Designing a minibinder against a phospholipase C/D domain

The target is a phospholipase C/D domain-containing protein from Peptoniphilaceae, possibly a single domain of it. Its site is a largely helical surface, with hydrophobic patches bordered by polar side chains and a loop.

Target sequence: MIRHYKDESIKYISKEIVLLIHLFRYSKLEDLTKIQNNYFSRKIGIISHYLCDYTCYPHAYRKTYMGNMREHMLYESELNRYSATHEFEKLEFEMLKVSNDSNLTSIVEEYIEKIVSEYMYSEPSFSNDLNFGFLLAYKITSFIIEAIHSYNEEMSYQFI

The 63-residue binder meets this site with two helices and starts as: MSELKLKLIKSIFKEGFKAIAKEAEEEAEDEEEEEEDSRSFRFWFKIFQKAFKQLEKKEEEEE

Predicted starting complex, target first:
């Protein structure tokens, strides 16, 4: 299992994102079988969990595992308590555009890096952990869906 | 179409986080690291549900 640190997992996660698009590029996501939908949703869940950790203070600053476990668990407990009253802010960030570029994995990786860099440049806070975590996971999931939809539209024209 | 896309994304996260949290919880009975993953998945599941609820409410108020 790859630990949820950006430097260790971002290449893996970027590949998984592109692979998921490739696997479903001719599928209508609204018409998936139960088995297909379960697989797609599980992959999104795995990807999104890694992404949320990239913009969560203990993982972003490598304060998990190996002597920091108690501090990490305490941080997560306090974050959970804070979340009860958190109001999500609209974080403006450009959407990743769908491309047929052969280096899509690198493009996805650079996009993730850009958002994580914005998080790391900001002041650490529970609010930023939650806002950036949701932003990153949402933007990537939205990109996956739009990429698959784009391929579907192209194929629909061909098979009228 | 953005309303349909929002509902689709919400459904995907709900199903994915729920299934993975359950699988991680079942495996964590013997491993501390898997138990931590299960708690983390359940946390983000709750966070995303809240975020989507607030997003849906804001969109309704803007219309």
């Amino acid at each position: 299992m790859i630990r949820h640190y950006k430097d260790e997992s971002i290449k893996y996660i970027s590949k998984e994102i592109v692979l998921l698009i490739h696997l479903f590029r001719y599928s209508k996501l609204e018409d998936l079988t139960k088995i297909q939908n379960n697989y797609f949703s599980r992959k999104i869940g795995i990807i999104s969990h890694y992404l949320c950790d990239y913009t969560c203070y203990p993982h972003a600053y490598r304060k998990t595992y190996m002597g920091n476990m108690r501090e990490h668990m305490l941080y997560e407990s306090e974050l959970n308590r804070y979340s009860a009253t958190h109001e999500f802010e609209k974080l403006e960030f450009e959407m990743l555009k769908v491309s047929n570029d052969s280096n899509l994995t690198s493009i996805v990786e650079e996009y993730i890096e850009k958002i994580v860099s914005e998080y790391m440049y900001s002041e650490p806070s529970f609010s930023n952990d939650l806002n950036f975590g949701f932003l990153l996971a949402y933007k990537i999931t939205s990109f996956i869906i739009e990429a698959i939809h784009s391929y579907n539209e192209e194929m629909s024209y061909q098979f009228i | 179409m953005s309303e349909l896309k929002l509902k689709l994304i919400k459904s995907i996260f709900k199903e994915g986080f729920k299934a993975i949290a359950k699988e991680a919880e079942e495996e964590a009975e013997d491993e501390e690291e898997e138990e931590e993953d299960s708690r983390s998945f359940r946390f983000w599941f709750k966070i995303f549900q809240k975020a989507f609820k607030q997003l849906e409410k804001k969109e309704e108020e803007e219309e």

All structures and binding effects here are computational predictions, not measurements. Each trial makes substitutions in the parent, the best design so far.

1. Do A19I, F43A and K46N strengthen binding? Yes, predicted binding improves, and this becomes the parent. On helix 1, Ile19 rests against the target's Asn38 and Arg42, which alanine hardly reached. On helix 2, Ala43 gives up phenylalanine's contacts with target Leu79 and Leu130, and Asn46 loses lysine's hydrogen bond to target Asn80. The added packing may outweigh these losses, but no substitution is tested alone.

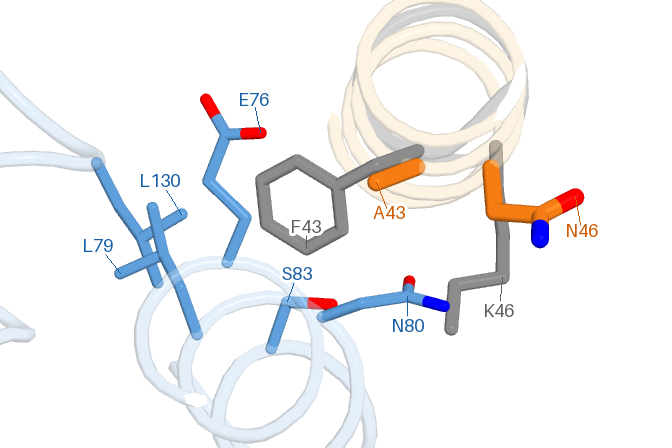
F43A and K46N near target Leu79, Asn80 and Leu130, with old side chains gray, new ones orange and target residues blue. Dashes in these pictures mark polar contacts in a single prediction; a bond that most other predictions lack is treated as absent in the text.

2. If E15S and K58R were the only differences from the parent, would binding remain the same? No, it is predicted to increase, and both are kept. Ser15 only grazes target Ser41, where glutamate packed, while Arg58 preserves lysine's hydrogen bond to the target's Phe88 backbone. Binder Gln54 and Leu55 gain packing on target Phe88 and Leu91, respectively, perhaps reflecting a closer fit along that loop.

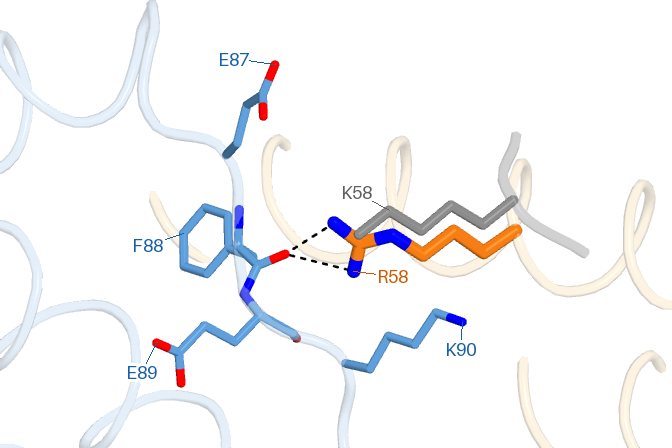
K58R beside target Glu87, Phe88, Glu89 and Lys90.

3. What do I20Y and S40R do to affinity? They lower predicted affinity greatly, so the parent stays. Ile20 lay against target Arg42, Gly45 and Ile46, and Ser40 hydrogen-bonded to target His49 and Glu76. Neither replacement can be placed reliably. Both are bulkier, so crowding is plausible, though unconfirmed.

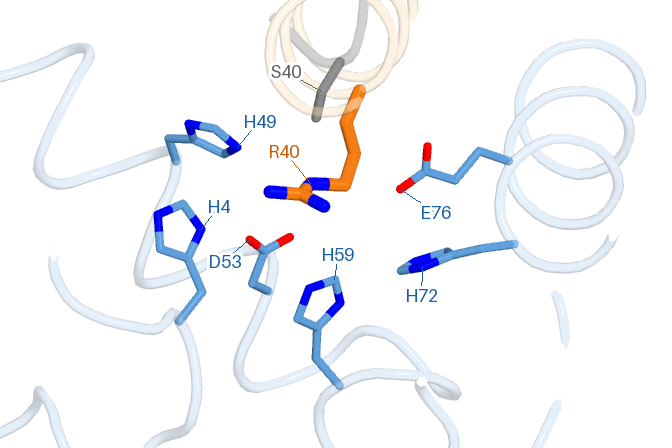
S40R with target His49, Asp53, His72 and Glu76.

4. Does K22E strengthen binding? No, predicted binding stays about the same, and the parent is retained. Neither lysine nor glutamate at this helix 1 position makes lasting contact with the target, which probably explains why reversing the charge matters so little.

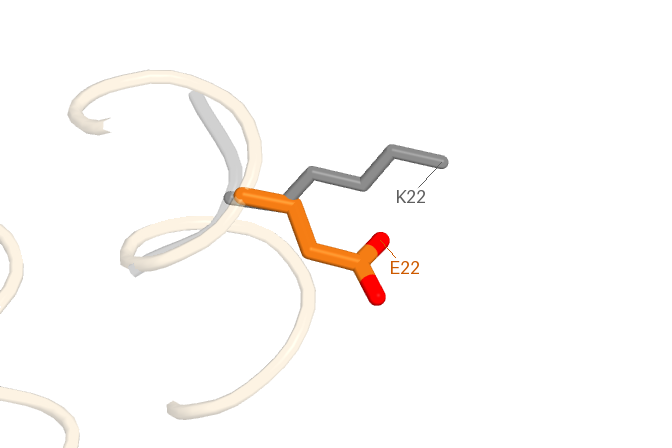
K22E, with no target residue close enough to draw.

5. With I47F and R58T, would binding remain the same? No, it is expected to decrease, and both are dropped. Phe47 keeps target Leu130 but exchanges Leu79 and Asn80 for His86 and Phe88. Thr58, probably too short, loses the bond to the target's Phe88 backbone. Binder Ser40 and Trp44 also lose their hydrogen bonds to target Glu76.

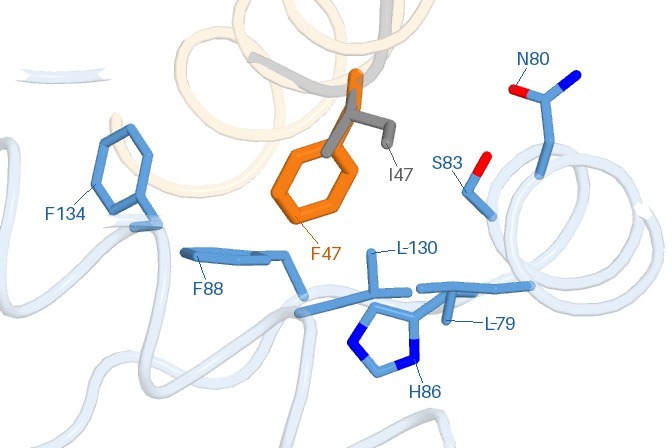
I47F among target Leu79, Asn80, His86, Phe88 and Leu130.

6. What do I12L and F48M do to affinity? They lower it in the model, leaving the parent in place. Leu12 retains isoleucine's partners, target Phe40, Ser41, Ile44 and Ile145. Phe48 touched target Cys52, Phe134 and Ala137, whereas Met48 reaches only Phe134. A flexible chain may fill this hydrophobic patch less well than a ring, though I12L could also contribute.

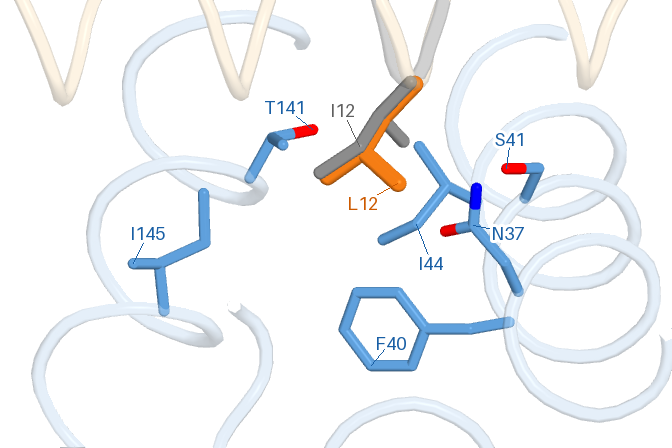
I12L against target Phe40, Ser41, Ile44 and Ile145.

7. Do W44M and K50S strengthen binding? No, computed binding weakens, and neither is kept. Met44 touches target His49 and Cys52 but loses Leu79, and it lacks the ring NH with which tryptophan can bond to Glu76. Ser50 loses lysine's hydrogen bonds to target Asn80 and Ser83. Either loss could explain the decline.

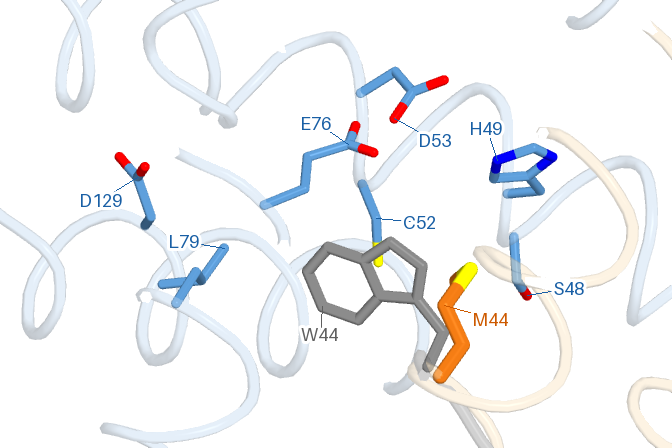
W44M near target His49, Cys52, Glu76 and Leu79.

8. If F17I were the only difference, would binding remain the same? No, it is predicted to decrease, so Phe17 stays. Its ring lies on target Gly45 and Ser48, while isoleucine merely brushes Gly45. Small target residues leave room on this helix face, and a large, flat side chain seems better able to cover it.

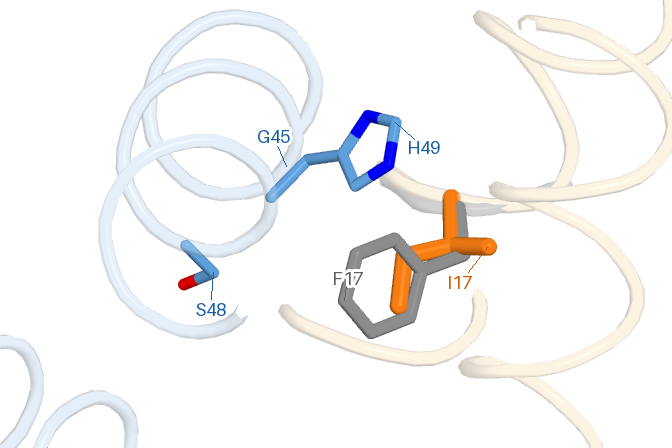
F17I facing target Gly45, Ser48 and His49.

9. What do L6V and E36Y do to affinity? They raise predicted affinity, giving a new parent. Val6 largely withdraws from target Tyr138. Tyr36 keeps glutamate's packing on target Met69 and Met73, adds His72, and hydrogen-bonds to His72 and Glu76. An uncharged ring plausibly suits these methionines, although the pair is not separated and those hydrogen bonds do not persist in later models.

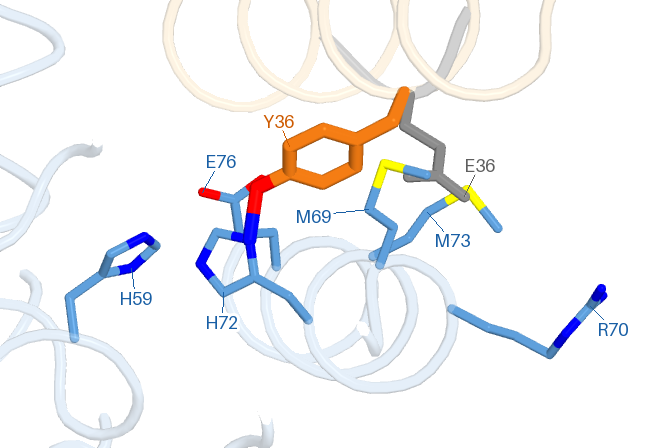
E36Y with target Met69, His72, Met73 and Glu76.

10. Does Q54K strengthen binding? No, modelled binding gets weaker, and Gln54 is retained. Lysine still packs on target Phe88 and forms a salt bridge with Glu87, but loses glutamine's hydrogen bonds to the backbone of His86 and Phe88. An amide matched to the loop's backbone appears more valuable than this charge pair.

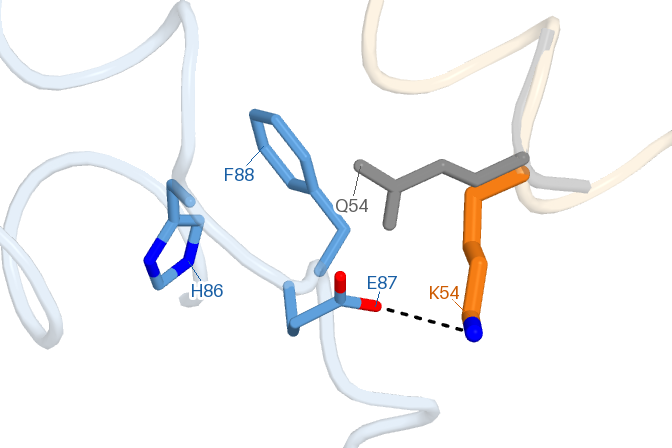
Q54K beside target His86, Glu87 and Phe88.

11. With S40D and R58D, would binding remain the same? No, it is predicted to fall sharply, and the parent stands. Asp40 keeps the hydrogen bond to target His49 but loses the one to Glu76, and its negative charge probably repels both Glu76 and Asp53. Asp58 gains a salt bridge with target Lys90 while giving up the bond to the Phe88 backbone.

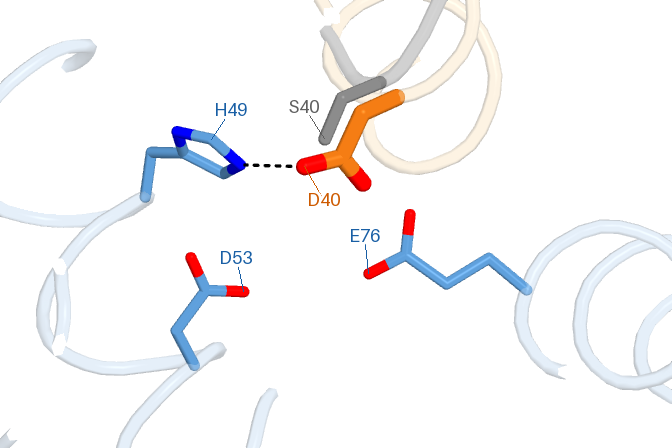
S40D near target His49, Asp53 and Glu76.

12. What does I20L do to affinity? It raises computed affinity and is carried forward. Leucine touches the same target residues as isoleucine, Arg42, Gly45 and Ile46, so the contacts do not explain the gain. Leucine's greater preference for helices, or a subtly better shape, might.

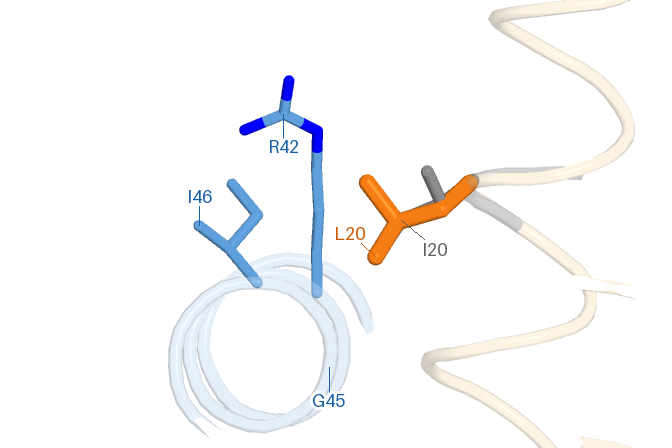
I20L against target Arg42, Gly45 and Ile46.

13. Do I9L and I47L strengthen binding? No, predicted binding gets much weaker, and both are discarded. Leu9 retains target Tyr138, Thr141, Ser142 and Ile145. Leu47 keeps target Leu130 but trades Leu79 and Asn80 for Phe88, and binder Ser40 loses its bond to target Glu76. The altered branching may unsettle helix 2, though I9L cannot be cleared.

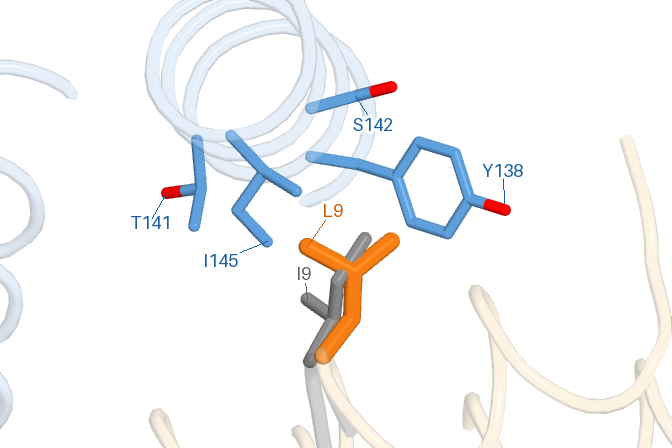
I9L against target Tyr138, Thr141, Ser142 and Ile145.

14. With Y36V and I47A, would binding remain the same? No, it is expected to decrease, so the parent is unchanged. Tyr36 covered target Met69, Arg70 and Met73, while valine reaches only Met73. Ala47 loses target Leu79 and Asn80 and only skims Leu130. Both smaller side chains probably leave target surface uncovered.

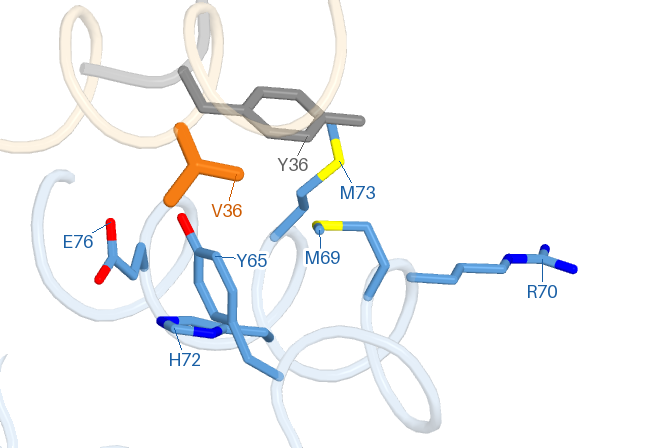
Y36V near target Met69, Arg70 and Met73.

15. What does S15K do to affinity? It leaves predicted affinity about unchanged, and Ser15 stays. Lysine hydrogen-bonds to target Asn37 and packs on Asn38 and Ser41, which serine scarcely touched. Elsewhere, binder Lys50 loses its bond to the target's Asn80 backbone. That loss, or the cost of restraining a flexible lysine, may offset the gains.

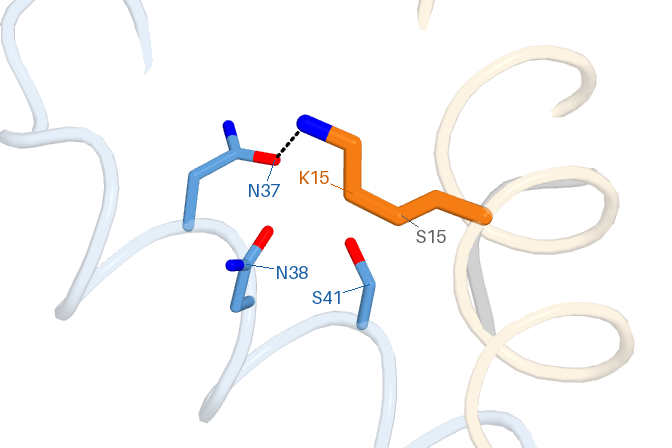
S15K with target Asn37, Asn38 and Ser41.

16. Do F13N, I47V and R58H strengthen binding? No, modelled binding becomes far weaker, and none is kept. Phe13 nestled among target Ile44, Ser48, Ala137, Tyr138 and Thr141, and asparagine replaces that packing with hydrogen bonds to Ser48 and Thr141. Val47 retains only target Leu130, and His58 loses the bond to the target's Phe88 backbone. Polar bonds probably repay lost hydrophobic burial poorly here, but all three substitutions may contribute.

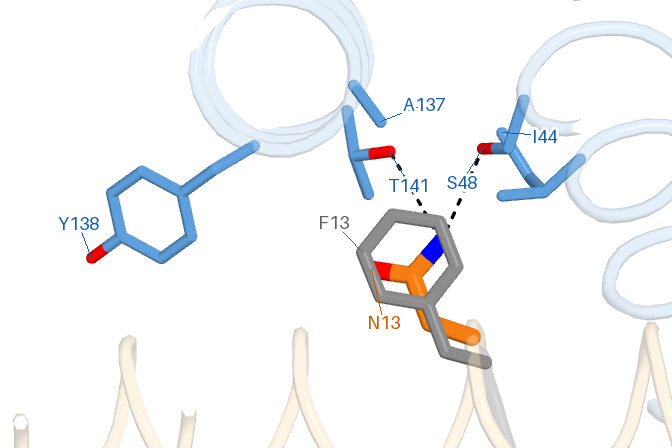
F13N among target Ile44, Ser48, Ala137, Tyr138 and Thr141.

The best design comes from trial 12 and carries L6V, E15S, A19I, I20L, E36Y, F43A, K46N and K58R. It is predicted to bind far better than the starting design, with a confidently modelled interface.

Final sequence: MSELKVKLIKSIFKSGFKILAKEAEEEAEDEEEEEYDSRSFRAWFNIFQKAFKQLEKREEEEE

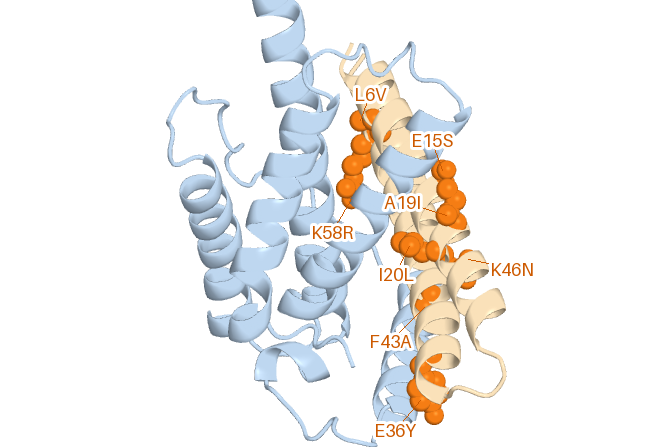
The final complex, with the target pale blue, the binder pale orange and side chains that differ from the start as orange spheres.

The predictions favor a hydrophobic core shared by both binder helices. On helix 1, Ile9, Ile12 and Phe13 cover the target surface around Ile44, Tyr138 and Ile145, with an aromatic Phe17 and an aliphatic Leu20 over target Gly45. On helix 2, they favor Tyr36 against the target's methionines, Trp44 and Phe48 around target Cys52, and Ile47 spanning target Leu79 and Leu130.

Around this core, the models prefer well-placed hydrogen bonds: a small, neutral Ser40 between target His49 and Glu76, Lys50 reaching target Asn80 and Ser83, and Gln54 and Arg58 holding the target loop's backbone. Binder positions 15 and 22 appear tolerant.

The predictions argue against shrinking the aromatic anchors, reshaping Ile47, adding bulk or negative charge at binder position 40, and trading backbone hydrogen bonds for salt bridges. Among these preferences, only those at binder positions 17, 20 and 54 rest on single substitutions; the others are inferred from combined changes.